# A nanobody against a Corynebacterium HNH nuclease domain protein

A tyrosine with its backbone open to hydrogen bonding marks this site on an HNH nuclease domain-containing protein from Corynebacterium. It lies on a strand, between an arginine and a valine, shortly before a helix that begins with a proline.

The target sequence, possibly one domain of the protein: MIIFKEIPGYSRYEVSNKGQVRRKEDGSLLEGGLSSQGYPKVKLTNEDGDRKDENVHVLEARAFYGVVPGGYVTHLNGNKTDNRLGNLRYVVSDPVQAQRAFQRALRERRPRAVRHGDGL

The starting nanobody: QVQLQESGGGLVQPGGSLRLSCTASESVFNAISLGWYRQISGKERELVARIRTSSGSTDYSDSVKGRFTITRDNTKNTVYLQMNSLKRGDTAVYYCNAGLRFGNIPLEIWGQGTQVTVSS

A model of the two together, with the target as the first chain:
Amino acid sequence: MIIFKEIPGYSRYEVSNKGQVRRKEDGSLLEGGLSSQGYPKVKLTNEDGDRKDENVHVLEARAFYGVVPGGYVTHLNGNKTDNRLGNLRYVVSDPVQAQRAFQRALRERRPRAVRHGDGL
Amino acid sequence: QVQLQESGGGLVQPGGSLRLSCTASESVFNAISLGWYRQISGKERELVARIRTSSGSTDYSDSVKGRFTITRDNTKNTVYLQMNSLKRGDTAVYYCNAGLRFGNIPLEIWGQGTQVTVSS
């Protein structure tokens, strides 16, 4: 079953659990080829209007799993084009520290009024 | 902080045997898989053997089937790789790997690696 989720930082786009990227408005699929390292990529426009190249597996992991501070995304079977969600993993150096950092980041995901410093 | 500590590497003649050990720290106590990967010089890291902690089921790369055996000591949080009938092509750095979950987030942790050299 193919499920799409909004991509964090790219509210106009969604990514599927199989590595498809689409525009939310009309459902059109994006194709971007491979990076020099062999990862499927797309070019997206972020919420500030900047166009960026993004590796699909990173966008997918962020959308479905969330951001894991200090971690990077890899493919369990070593096939860089196999972006099924179950093939994606976060590599971390310290799982307890990573879990604590993720829990902290999750508690802070909702926007809060940022008090702009007055010189502090 | 070392989460996975490998030992048992060294120099061995073709046809010889080695046993690798990997001791996992308590922070990896909830691992769902433990295993071994290797990196042959000039190549990407590849799976050698993996064991699922819940079922004890094993998975081997084709290049090592029948020669290598992965086992786990549940009481010592340690996994072993018995390597028999070693060939020059088995020369590599061998890495311990742990797979674990935090909620639905799949995490991986790597050891520092131990060198195995098969040479006369």

Nothing was measured at the bench, and every structure and outcome here came from prediction. Numbering is sequential along each chain and follows no antibody scheme.

The starting binder relied mostly on CDR3. Its Pro106 and Glu108 made backbone hydrogen bonds to target Tyr90, Glu108 made another to Val92, and Ile105 lay against Tyr65, Val68, Tyr90 and Phe102 of the target. Each variant was built on the current lead and compared with it.

## 1. E108N

Relative to the starting design, E108N probably bound much better. Like glutamate, the asparagine touched target Arg89 and kept the backbone bond to Tyr90, although the bond to Val92 was lost. Elsewhere in CDR3, Phe102 and Leu107 reached target Val68, and Ile105 reached Gly66. Glutamate had formed no salt bridge with Arg89, so shortening it may have cost little while letting the loop settle. This variant became the current lead.

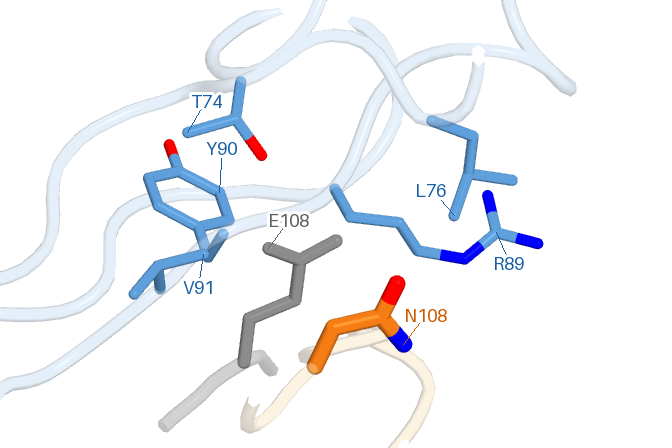
E108N near target Arg89, Tyr90 and Val91, with the old side chain gray, the new one orange and target residues blue. In every panel, a dashed line is a polar contact in that particular model; a bond that most other predictions lack is treated as absent in the text.

## 2. P106V and I109F

Modeling suggested that, with P106V and I109F, the binder lost much of its affinity. In the lead's CDR3, Pro106 rested against target Tyr65 and Arg89 while bonding to Tyr90, and Ile109 touched Pro95. The variant could not be placed reliably on the target, so neither substitution could be blamed individually.

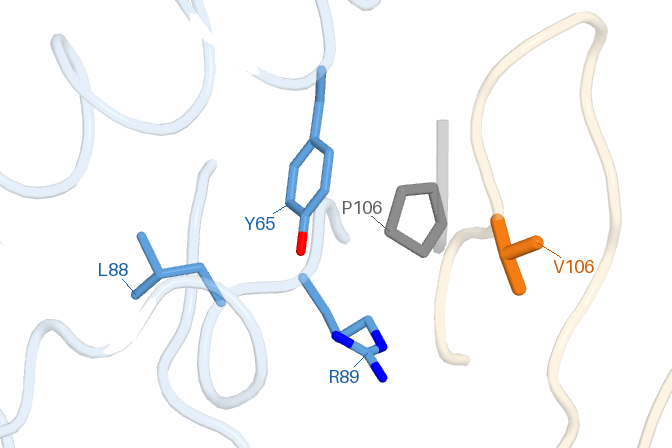
P106V laid onto the earlier design's pose, near target Tyr65, Leu88 and Arg89.

## 3. L100F and L107V

The L100F and L107V variant was a keeper, predicted to bind better. Binder Leu100 had only grazed target Pro95, whereas phenylalanine sat against it, a pairing that suits the flat face of an aromatic ring. Val107 gave up leucine's contact with target Val68 but held Tyr90 and Val92, and binder Asn108 recovered the backbone bond to Val92. Valine's preference for extended backbone may have helped there. Both CDR3 substitutions were carried forward.

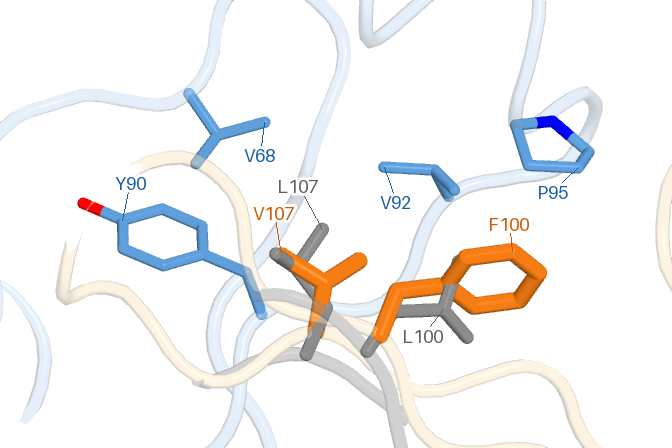
L107V and L100F with target Val68, Tyr90, Val92 and Pro95.

## 4. F100V

Against the current lead, F100V probably bound much worse. Valine made no lasting contact where phenylalanine had met target Pro95, and binder Ile109 lost touch with Val92. This single substitution showed that Phe100 mattered, presumably because a small hydrophobic side chain could not span the gap.

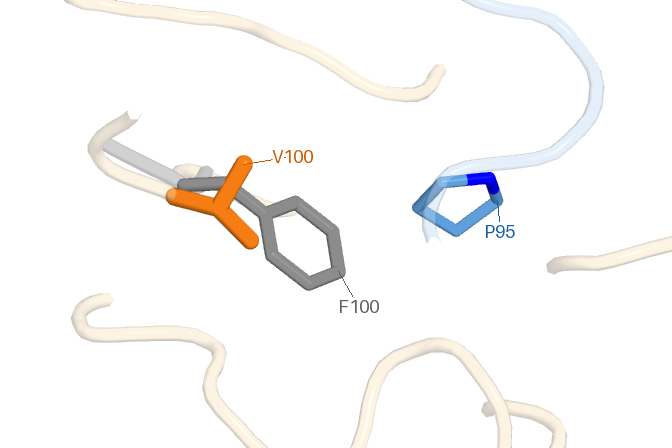
F100V beside target Pro95.

## 5. S27N and G103N

With S27N and G103N, the modeled binder retained about the same affinity. In CDR1, Ser27 had brushed target Pro95 and Val96, while asparagine engaged both and hydrogen bonded to Asp94. In CDR3, Asn103 leaned on target Phe102, which glycine had hardly reached. The added contacts brought no evident benefit, perhaps because they were offset by the cost of stripping water from polar groups. The lead was unchanged.

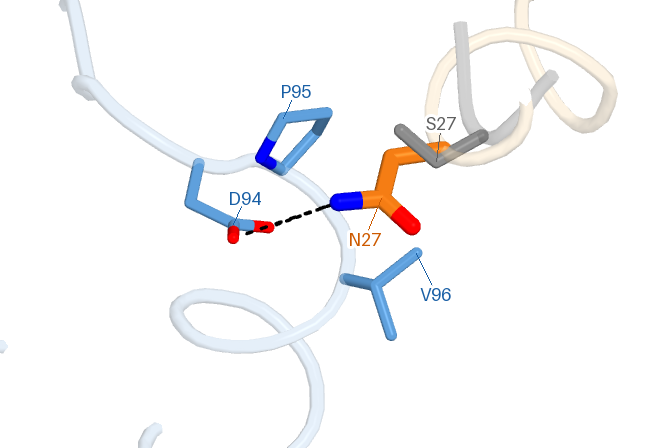
S27N with target Asp94, Pro95 and Val96.

## 6. P106K

The P106K variant was dropped, with far weaker predicted binding. Lysine preserved neither the contacts with target Tyr65 and Arg89 nor the backbone bond to Tyr90. Proline restricts its own backbone and may have held CDR3 in shape for strand pairing. A positive charge near Arg89 could have added to the loss.

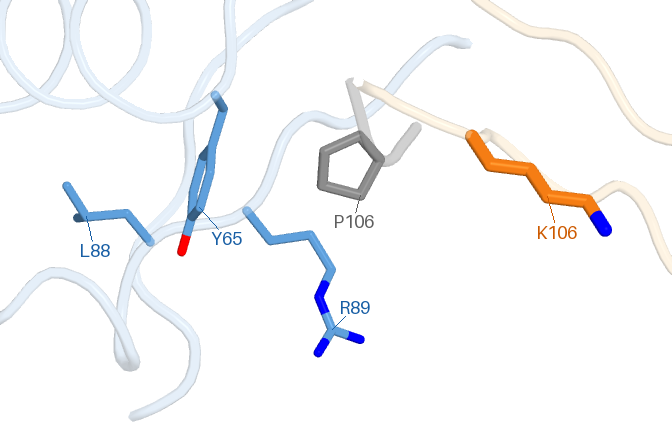
P106K near target Tyr65, Leu88 and Arg89.

## 7. G103Y and V107L

Compared with the current lead, G103Y with V107L probably bound much worse. Tyrosine made fuller contact with target Phe102 than glycine had, but Leu107 kept only Val92 and lost Tyr90. Binder Phe102 left target Val68 and Ile105 left Gly66, while framework Gln3 picked up Ser93. Either substitution could have unseated the loop, although leucine had been tolerated at 107 in earlier designs.

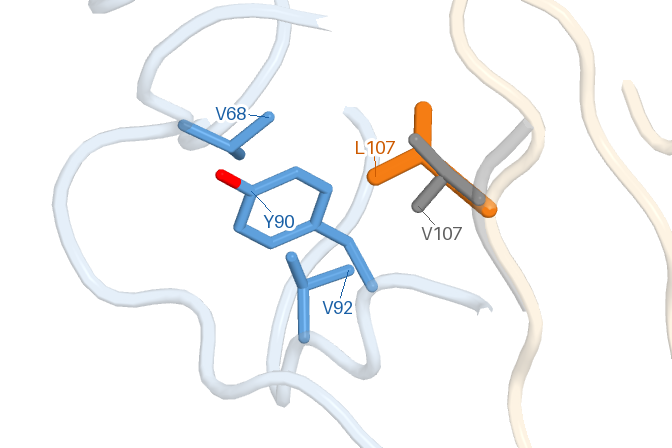
V107L with target Val68, Tyr90 and Val92.

## 8. S27L and P106V

Modeling indicated a large loss of affinity upon S27L and P106V. The binder adopted a different pose, in which neither new residue held on to the target. Ser27 had only skimmed target Pro95 and Val96, whereas Pro106 had engaged Tyr65, Arg89 and Tyr90. Given the lysine result, removing the proline was the likelier cause.

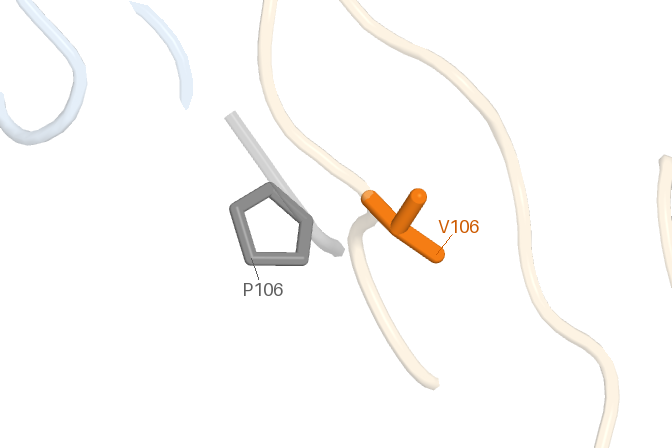
P106V, with the old binder laid onto the new pose and no target residue close enough to draw.

## 9. V28I and G99S

The V28I and G99S variant was kept, as it was predicted to bind better. In CDR1, isoleucine lay against target Pro95 just as valine had, and in CDR3 neither Gly99 nor Ser99 engaged the target consistently. The new contacts came from framework Val2, which formed a backbone bond with target Ser93 and touched Asp94 and Pro95. The effect therefore seemed indirect, and could not be assigned to either substitution. Both entered the lead.

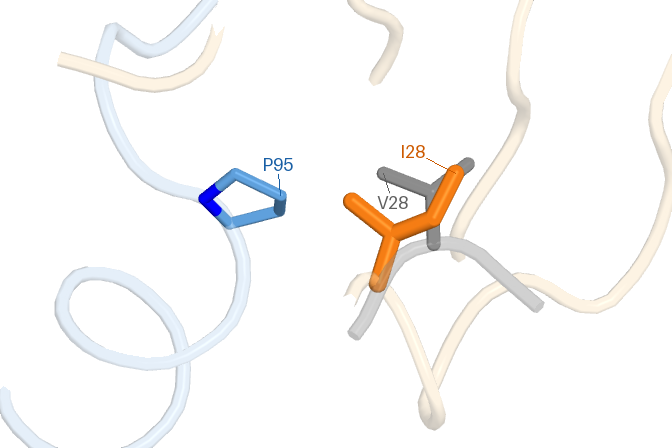
V28I beside target Pro95.

## 10. F29M and V107W

Relative to this new lead, F29M with V107W probably bound far worse. Phe29 in CDR1 had covered target Val96, and Val107 had fitted against Tyr90 and Val92. No trustworthy binding mode emerged for the variant. Tryptophan may have been too bulky beside the strand, but losing the Phe29 ring could also have contributed.

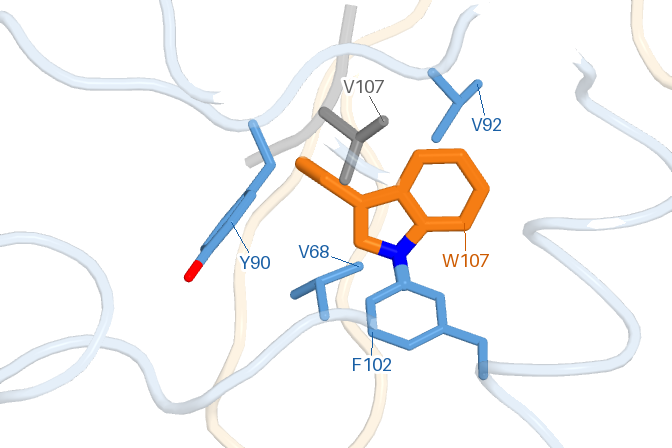
V107W with target Val68, Tyr90, Val92 and Phe102.

## 11. N30D and N104K

In the model, N30D with N104K cost the binder much of its affinity. Asn30 in CDR1 had touched target Val96 and hydrogen bonded to Gln99 and the Pro95 backbone, and aspartate kept none of this. Lacking the amide NH2, it could not donate to a backbone carbonyl, which may explain the loss. In CDR3, Lys104 exchanged faint contacts with target Phe64 and Tyr65 for an equally faint one with Asp118.

Binder Phe29 also lost target Val96, and Val2 lost Asp94. A new backbone hydrogen bond from binder Gln1 to Asp94, and the retreat of the like-charged Glu26 from that aspartate, did not compensate.

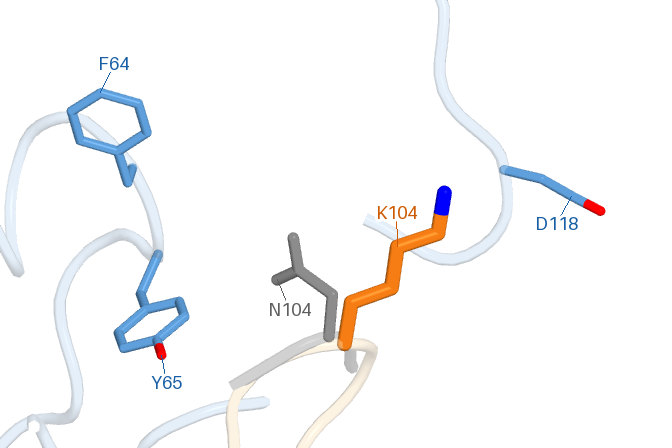
N104K with target Phe64, Tyr65 and Asp118.

## 12. N30L and P106R

The N30L and P106R variant was discarded, its predicted binding much poorer. Its position on the target was too uncertain to interpret. Leucine could not make the side-chain hydrogen bonds of Asn30, and arginine replaced the rigid proline with a positive charge where target Arg89 had been a neighbor. Either might have sufficed.

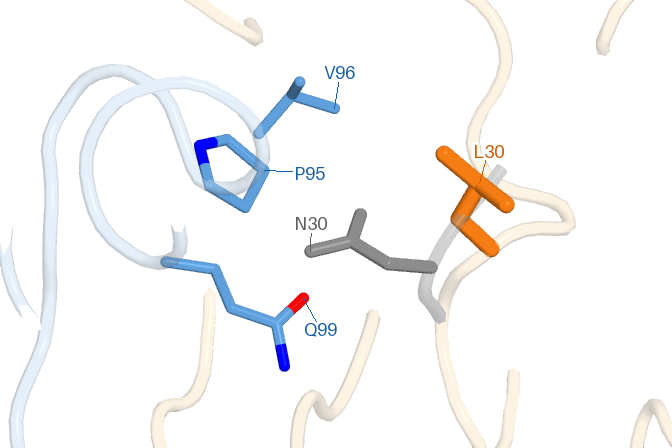
N30L laid onto the earlier design's pose, near target Pro95, Val96 and Gln99.

## 13. F100I

Next to the current lead, F100I probably bound much worse. Isoleucine only grazed target Pro95, and binder Val2 lost its hold on Ser93, Asp94 and Pro95. New contacts from framework Gln3 to Pro95 and Trp110 to Val91 did not make up for it. Leucine, valine and isoleucine had now all failed to engage the proline as phenylalanine did, suggesting that the ring's reach and shape mattered beyond hydrophobicity.

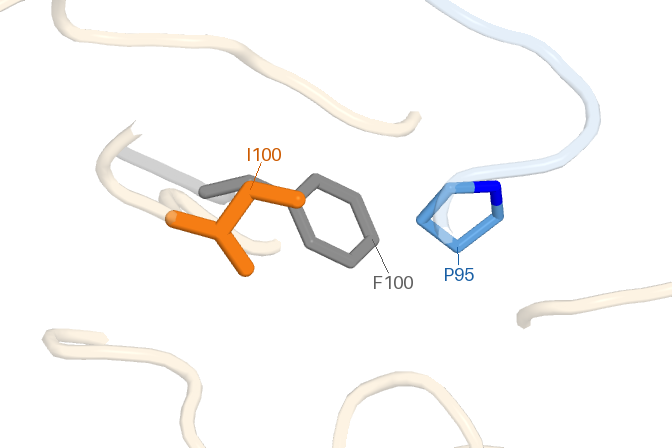
F100I beside target Pro95.

## 14. F102I and G103D

Modeling suggested that affinity fell sharply upon F102I and G103D. Binder Phe102 had bridged target Val68 and the helix residues Ala98, Gln99 and Phe102, but isoleucine reached only the helix. Asp103 pressed closer to target Phe102 than glycine had, placing a charge against a nonpolar ring. Binder Asn30 also lost its contacts with Pro95, Val96 and Gln99. The two substitutions' effects could not be separated.

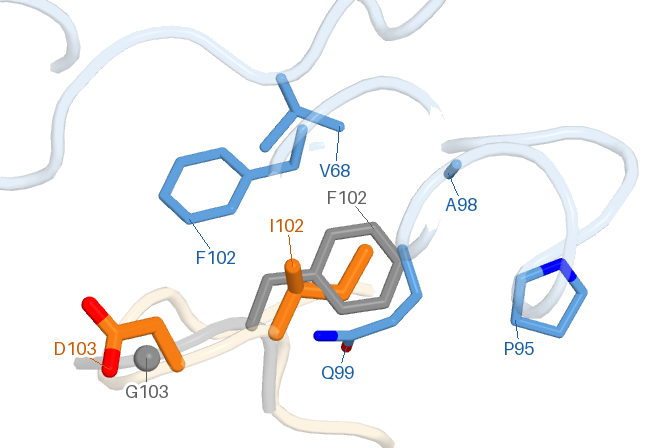
F102I and G103D with target Val68, Pro95, Ala98, Gln99 and Phe102.

## 15. I28L and N108D

The I28L and N108D variant brought no predicted gain or loss. Aspartate kept asparagine's contacts and added a salt bridge to target Arg89 and a backbone bond to Val92. However, Leu28 loosened isoleucine's contact with Pro95, binder Asn30 lost target Val96, and binder Arg101 lost a backbone hydrogen bond to Gln99. Gains along the strand may have cancelled losses at the helix, and the lead stayed as it was.

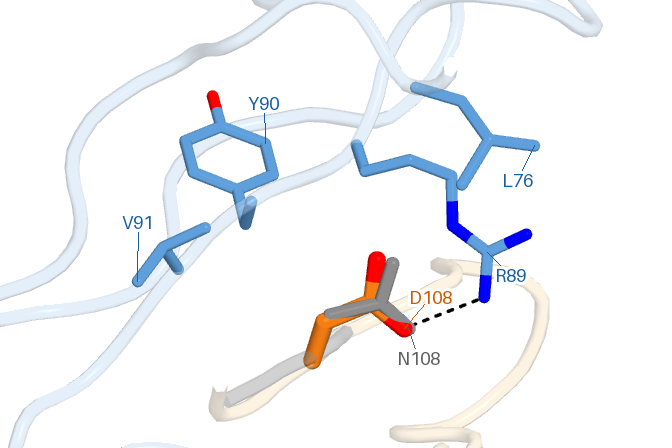
N108D with target Leu76, Arg89, Tyr90 and Val91.

## 16. F102M and N104Y

Relative to the current lead, F102M with N104Y probably bound much worse. Methionine kept target Ala98, Gln99 and Phe102 and added Pro95, but like isoleucine it missed Val68. Tyr104 lost even the light contacts that asparagine had made with target Phe64 and Tyr65. Binder Val2 and Glu26 moved off Asp94, and Phe29 off Val96. The result fitted a preference for an aromatic ring at binder position 102, without isolating it.

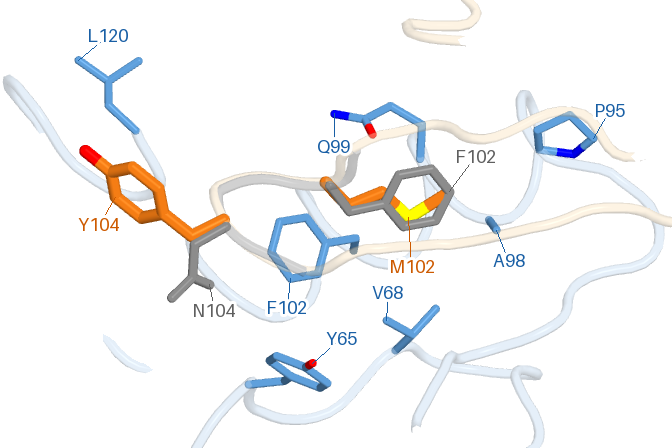
F102M and N104Y with target Tyr65, Val68, Pro95, Ala98, Gln99 and Phe102.

## What the target wants from a binder

The best design was variant 9, carrying V28I, G99S, L100F, L107V and E108N. Its interface was modeled with confidence, and it was predicted to bind far better than the start.

The final sequence: QVQLQESGGGLVQPGGSLRLSCTASESIFNAISLGWYRQISGKERELVARIRTSSGSTDYSDSVKGRFTITRDNTKNTVYLQMNSLKRGDTAVYYCNASFRFGNIPVNIWGQGTQVTVSS

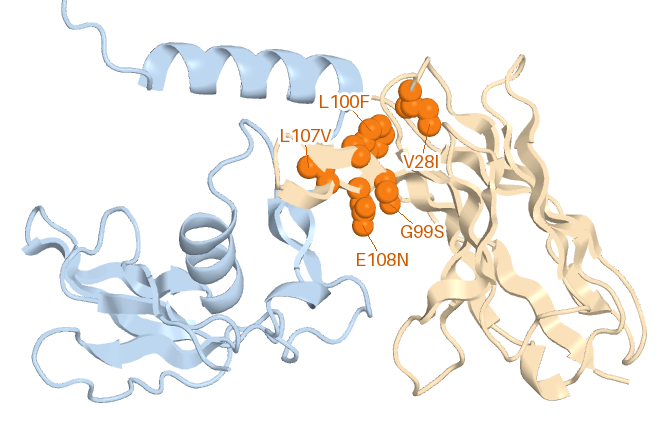
The final complex, with the target pale blue, the binder pale orange and side chains that differ from the start as orange spheres.

The predictions favored a CDR3 that paired with the target strand at Tyr90. That meant proline at binder position 106, a compact hydrophobic residue such as valine at 107, and asparagine at 108, where aspartate also appeared acceptable. Beside these, Ile105 covered the patch formed by target Tyr65, Val68, Tyr90 and Phe102.

At the target helix, the predictions favored phenylalanine at binder position 100, with Val2, Ile28 and Ile109 also gathered around Pro95. Paired substitutions gave weaker support for Phe102 as a bridge to target Val68, and for Asn30 as a hydrogen bond donor. Framework Tyr37, Glu44, Arg45 and Trp110 met the target from His75 to Asn79 but were never varied.

The clearest things to avoid were replacing Pro106 and putting an aliphatic side chain at 100. Larger residues at 107 and changes at 104 were also suspect, though never tested alone. Extra contacts at 27 and 103 brought no predicted benefit.